# Minibinder substitutions against an Hsp90 ATPase activator homologue

The target was the Activator of Hsp90 ATPase homologue 1/2-like C-terminal domain-containing protein from Bacteroidota.

Target sequence: MITKETVFTKDTENKKITVVRSFDAPLADVWEAWTNPEILDKWWAPKPYRAETREMNFTEGGRWIYAMIGPQGDSSLCKEEFRTIVTEESITNKVSFCDEAYNDNPDFPLMYWNKGFAANGDATTVNIEINFDSEQDLQTIITMGFEEGFKMGLGNLDELLSSRD

Starting minibinder: DSIPEMLKEGLRIMVKAYKQGKTVFAELGADYFRMLARSTKLSKKEVEEILEELKEYAKIRPEEAEELKKLLEEAEKR

In silico complex, binder last:
């Protein structure tokens, strides 16, 4: 039995957030759900929001640009820039909020993600470390509702993976 | 850090997000604000300080600001 609990840890002294979550699905399936934009668009955004990919080039040096779209049709752009990719093991990337020209928005924090994927029997554990440039950047992300929103997204993924049978 | 300080910082972030057209981020922040306000006890002085920060938000979203004000008043009475 795989727990659905998300372990979300805030470490302000080290300017870091860690997130650990297991999914009752094989490593290859979880990896695809985190790297295929058609699948990401189905689960990444917390309800009632949705993700809509604008650009995806999943390679080192590539990027994922997507809109997070609210129920009124409002959109906010996010950008992930892939630094390292080790297939079915890890991804490191920089995350920024961006403008319509896909430039970083300096008024919002940068996030530096390290996502690890590991098989655990028939399940997969995803271990995420998010580093920040300052304690204030970390606090800004928390006050923007990141913890609640990301947990809801992870719940969407659980639902998606369970429906594949 | 403290819940009153988090509420004040949240309002500043919400205003910044709305002024830049980042409505989704402002709405997520507002949901977090409501969660914190519903779960805490605030002193009269703390409510007054948070209401001062709310003034800028009220210029952008007056009806929502009134709802947030009611939550803060409830937290004072709690």
């Amino acid at each position: 039995m795989i727990t659905k609990e998300t372990v979300f840890t805030k470490d302000t002294e080290n300017k870091k957030i860690t997130v650990v979550r297991s999914f009752d699905a094989p490593l290859a399936d979880v990896w695809e759900a985190w790297t295929n934009p058609e699948i990401l668009d189905k689960w990444w955004a917390p309800k009632p929001y949705r993700a809509e990919t604008r650009e995806m080039n999943f390679t080192e040096g590539g990027r994922w640009i997507y809109a997070m779209i609210g129920p009124q049709g409002d959109s906010s752009l996010c950008k992930e820039e892939f630094r390292t990719i080790v297939t079915e093991e890890s991804i490191t990337n920089k995350v920024s909020f961006c403008d319509e020209a896909y430039n970083d928005n300096p008024d919002f924090p940068l996030m530096y993600w390290n996502k690890g994927f590991a098989a655990n029997g028939d399940a997969t554990t995803v271990n995420i470390e998010i580093n920040f440039d300052s304690e204030q950047d970390l606090q800004t992300i928390i006050t923007m509702g990141f913890e609640e929103g990301f947990k809801m997204g992870l719940g969407n993924l659980d639902e998606l993976l369970s429906s594949r049978d | 850090d403290s819940i009153p300080e988090m509420l004040k910082e949240g309002l500043r972030i919400m205003v910044k997000a709305y002024k830049q057209g980042k409505t989704v981020f402002a709405e997520l922040g507002a949901d977090y604000f409501r969660m914190l306000a519903r779960s805490t006890k605030l002193s009269k002085k703390e409510v007054e300080e948070i209401l001062e920060e709310l003034k800028e938000y009220a210029k952008i979203r007056p009806e929502e600001a009134e709802e947030l004000k009611k939550l803060l008043e409830e937290a004072e009475k709690r």

All structures and effects described here were predicted computationally, and none was checked by experiment.

## Step 1: Q20->N

Q20->N, in the binder's first helix, was predicted to leave binding about the same. It shortened the side chain but kept the amide. Neither version could be placed reliably on the target, and the starting design remained the parent.

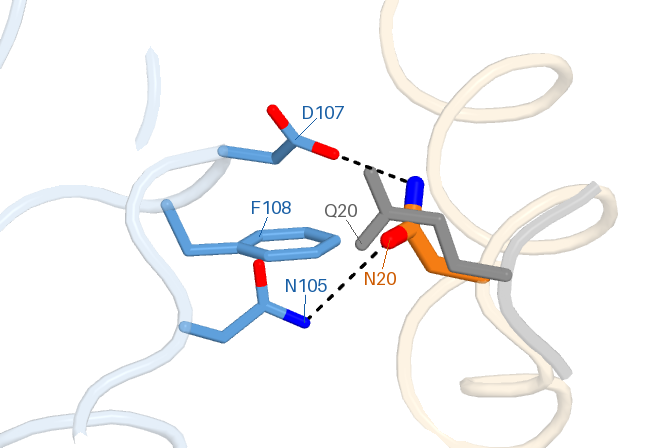
Q20->N, with the old side chain in gray, the new one in orange, and target N105, D107 and F108 in blue. Here and below, any dashes link polar atoms that lie close in one sampled model; only those that persist from model to model count as bonds in the text.

## Step 2: F25->V

The F25->V variant was expected to be a weaker binder. Losing an aromatic ring from the binder's second helix may have cost hydrophobic surface, though there was no dependable pose to confirm it.

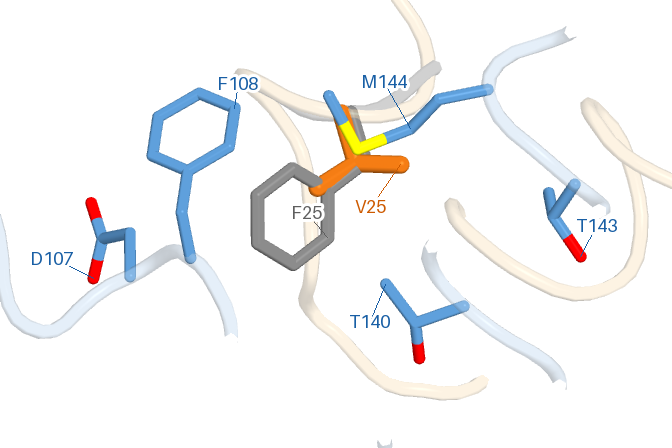
F25->V with target D107, F108, T140, T143 and M144, the old binder overlaid on the new pose.

## Step 3: T23->G/Y32->E

Together, T23->G/Y32->E were predicted to impair binding. Glycine can destabilize a helix, and glutamate put a charge where a ring had been. With the docking uncertain and neither tried alone, either could have been responsible.

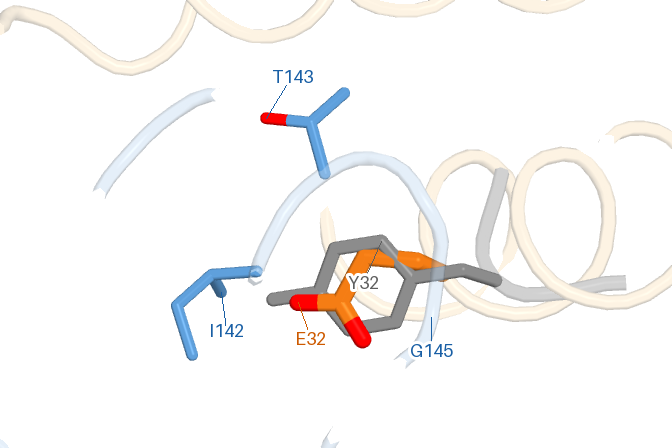
Y32->E beside target I142, T143 and G145.

## Step 4: G29->Y

G29->Y was expected to give a weaker binder. The second helix may have lacked room for a bulky ring here, but the poses were too uncertain to tell.

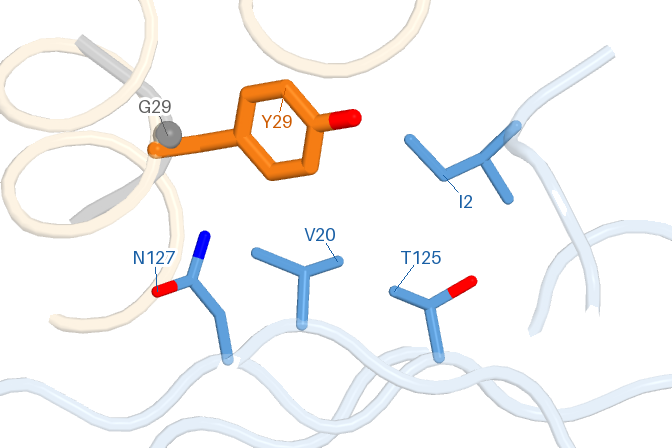
G29->Y with target I2, V20, T125 and N127, the old binder overlaid on the new pose.

## Step 5: K16->S

For K16->S, the prediction was impaired binding. Serine removed both reach and positive charge from this first-helix position, though no trustworthy contacts showed which mattered.

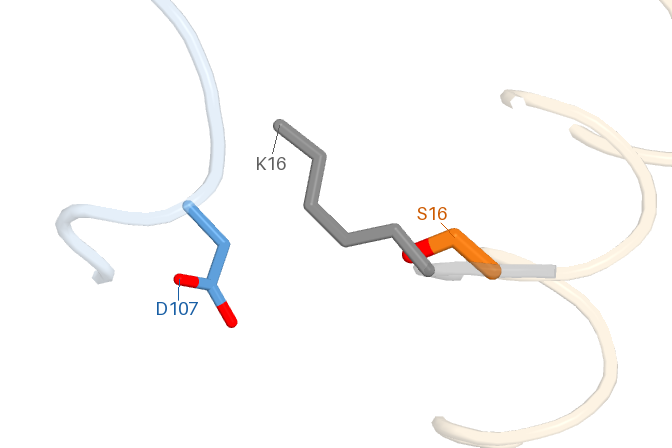
K16->S next to target D107.

## Step 6: Y32->I

With Y32->I, the design was expected to be a weaker binder. Its placement remained unresolved, but the result suggested that hydrophobicity alone could not replace tyrosine.

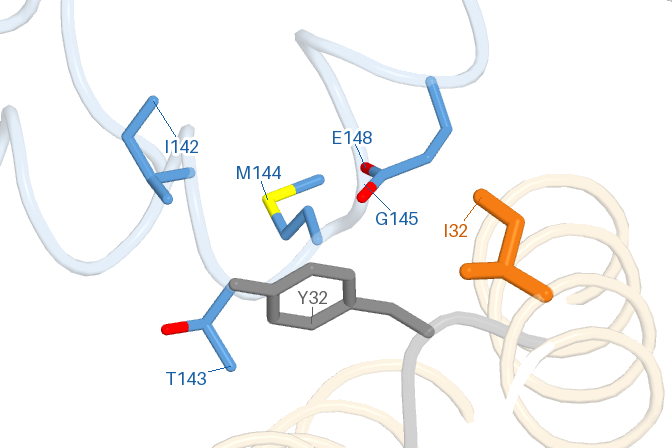
Y32->I among target I142, T143, M144, G145 and E148.

## Step 7: E9->K/Q20->K

The pair E9->K/Q20->K was predicted to impair binding. It made the first helix more positive without settling how the binder docked, so the starting design was still the parent.

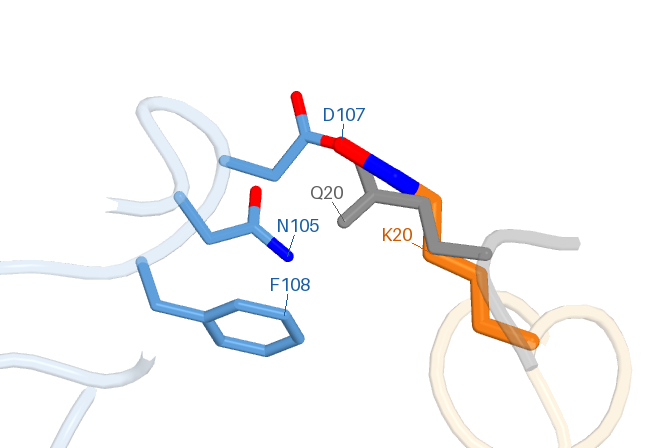
Q20->K near target N105, D107 and F108.

## Step 8: E9->R

E9->R was predicted to improve binding greatly, and the variant became the parent. The binder now took a well-defined position, with R9 lying against Q136, Q139, T140 and T143 on a target helix. Arginine's long side chain probably covered this uncharged surface better than glutamate could. Charge alone seemed a less likely reason, since no salt bridge appeared.

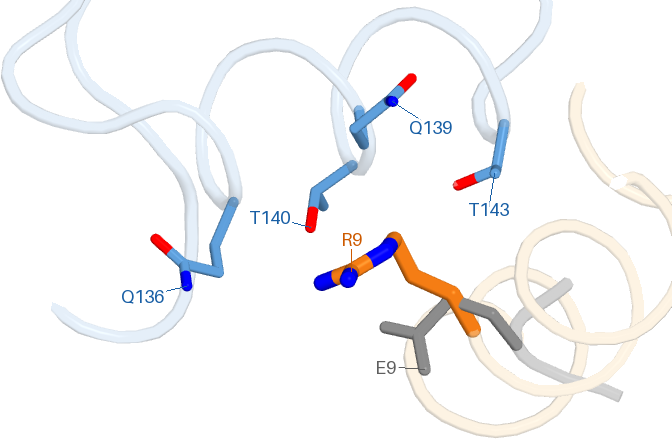
E9->R with target Q136, Q139, T140 and T143.

## Step 9: D1->M

The D1->M variant was expected to be a far weaker binder than its R9 parent. Binder D1 had sat near target E135, so removing a like charge might have seemed helpful. Instead, the binder could no longer be placed reliably, which the old contact did not explain.

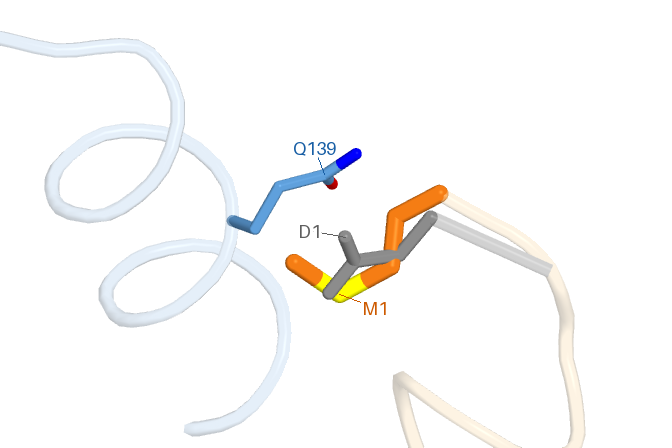
D1->M near target Q139, the variant overlaid on the earlier design's pose.

## Step 10: R9->Y/Q20->V

R9->Y/Q20->V was predicted to impair binding severely. Binder Y9 kept arginine's packing partners and added hydrogen bonds to target Q136 and T140. Binder V20 touched target F108 but could not make glutamine's hydrogen bonds to N105 and D107.

Elsewhere, binder V24 gained contact with target D74 and S75, while binder M6 lost Q139, I142 and T143. The losses plausibly outweighed the gains, though neither substitution could be blamed alone.

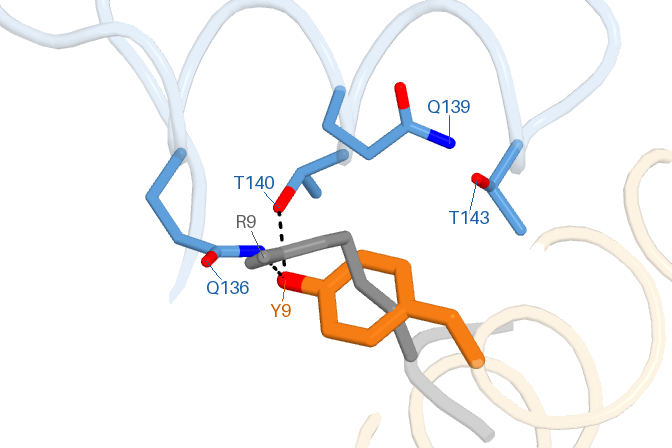
R9->Y against target Q136, Q139, T140 and T143.

## Step 11: D1->Q

A much weaker binder was expected from D1->Q. The like-charge pairing with target E135 gave way to packing against Q139, and binder R9 gained a hydrogen bond to target T140. These apparently favorable changes did not account for the result, but both replacements for D1 had fared poorly.

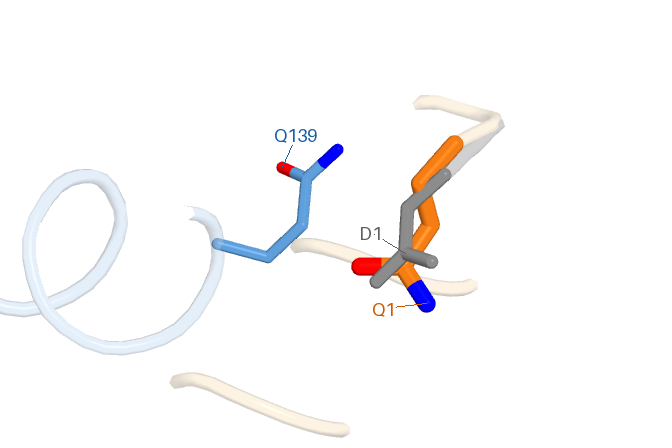
D1->Q beside target Q139.

## Step 12: R9->T/F25->W

Combining R9->T/F25->W was predicted to impair binding sharply. Binder W25 kept phenylalanine's contacts with target S76, C78, F97 and M144 and added M68, whereas the short T9 reached only target T143. Binder M6 also lost target I142 and T143, and binder I13 lost F108. Thinner coverage of the target helix or an oversized ring could each have contributed.

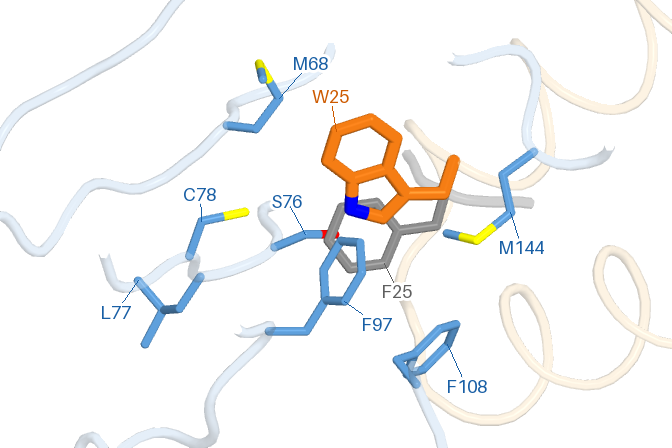
F25->W among target M68, S76, L77, C78, F97, F108 and M144.

## Step 13: A17->L

A17->L was expected to make a far weaker binder, leaving the step 8 design as the parent. Alanine had touched target F108, and leucine reached M144 as well. Binder K16 and Q20 gained contact with F108, and K16 hydrogen-bonded to the target's D107 backbone.

However, binder R9 lost target Q136 and T140, and binder M6 lost Q139. The added bulk may have shifted the first helix into a position that suited arginine poorly.

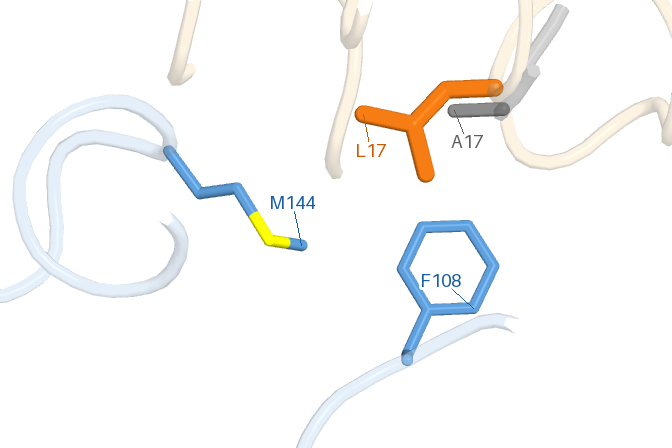
A17->L with target F108 and M144.

## Step 14: R9->L/A17->L

R9->L/A17->L was predicted to improve binding, and both substitutions were carried forward. Binder L9 rested on target Q139 and T143, a smaller footprint than arginine's. Binder L17 again reached target F108 and M144, with the same gains at binder K16 and Q20, although I13 and K22 lost their contact with target F108. This time binder M6 kept its packing.

Only position 9 differed from step 13, so leucine clearly outperformed arginine there when L17 was present. Perhaps the compact side chain let both ends of the helix settle. L9 was never tried without L17, so whether it needed that partner remained open.

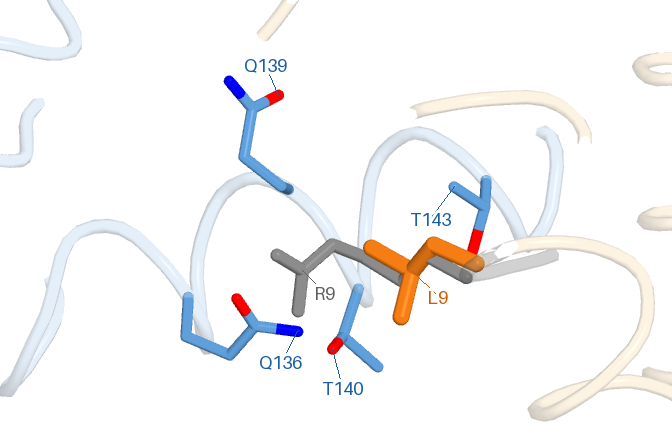
R9->L alongside target Q136, Q139, T140 and T143.

## Step 15: K22->M

The K22->M variant was expected to be a stronger binder and became the parent. In the binder's loop, lysine had hydrogen-bonded to the backbone of target C98. Methionine instead nestled against target F97 and F108, while binder Q20 lost contact with F108. A flexible, uncharged side chain probably suited these aromatic rings well enough to repay the lost bond.

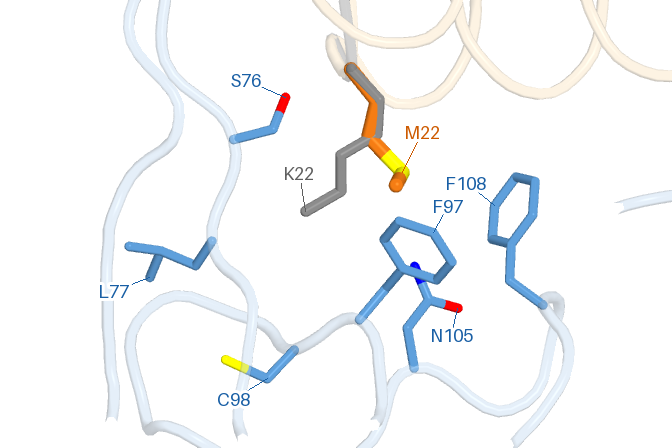
K22->M with target S76, L77, F97, C98, N105 and F108.

## Step 16: Q20->Y

Q20->Y was predicted to leave binding essentially unchanged, so the parent was kept. Glutamine had hydrogen-bonded to target N105 and D107. Tyrosine retained the D107 bond and lay against N105, D107 and F108. Binder T23 switched from packing to hydrogen bonding with target D74, and binder V24 gained target S75. These exchanges apparently balanced out.

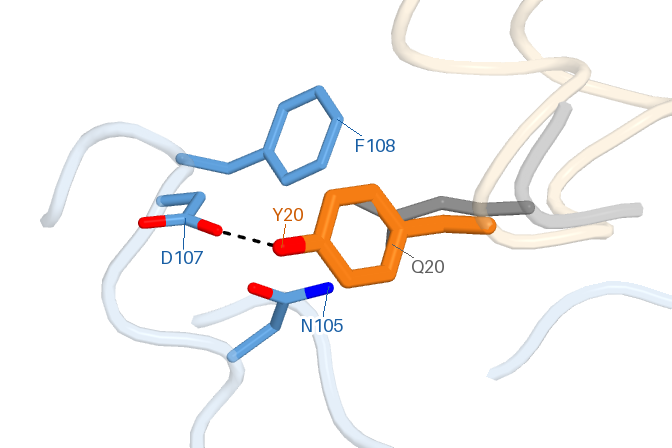
Q20->Y near target N105, D107 and F108.

## The best design and what the target wants

The step 15 design ranked best overall. It carried E9->L/A17->L/K22->M, had a confidently modelled interface, and was expected to be a far stronger binder than the start.

Final sequence: DSIPEMLKLGLRIMVKLYKQGMTVFAELGADYFRMLARSTKLSKKEVEEILEELKEYAKIRPEEAEELKKLLEEAEKR

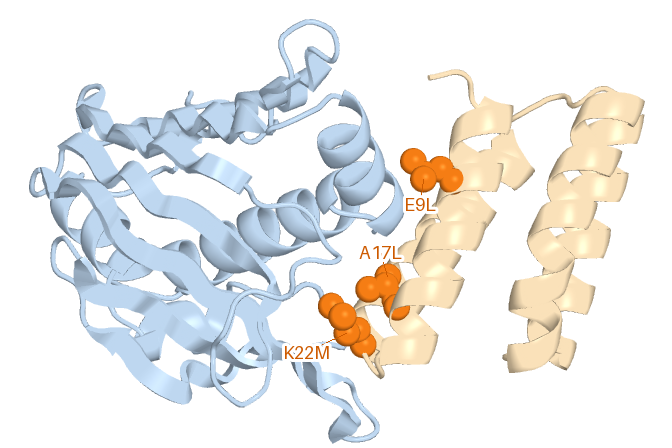
The whole final complex, with the target pale blue, the binder pale orange, and side chains that differ from the start as orange spheres.

The predictions favored a hydrophobic face on the binder's first helix, with M6, L9 and I13 covering the target helix from Q139 to M144. Around target F97, F108 and M144, they favored nonpolar side chains: binder M22, F25 and, when paired with L9, L17. Binder Y32 added an aromatic surface against target I142, T143, G145 and E148.

Polar contacts complemented this packing. Binder K16 bonded to the target's D107 backbone, and position 20 accepted glutamine or tyrosine, both hydrogen-bonding to D107. Binder V24, E27 and L28 engaged target Y49, and binder M35 met E148, but these positions were never varied.

The predictions argued against replacing binder D1, shrinking K16, F25 or Y32, putting tyrosine at G29, or combining L17 with R9, although the results at 16, 25, 29 and 32 came from uncertain poses. Overall, they favored keeping the whole first helix engaged, since every variant that gained local contacts while loosening M6 fared much worse.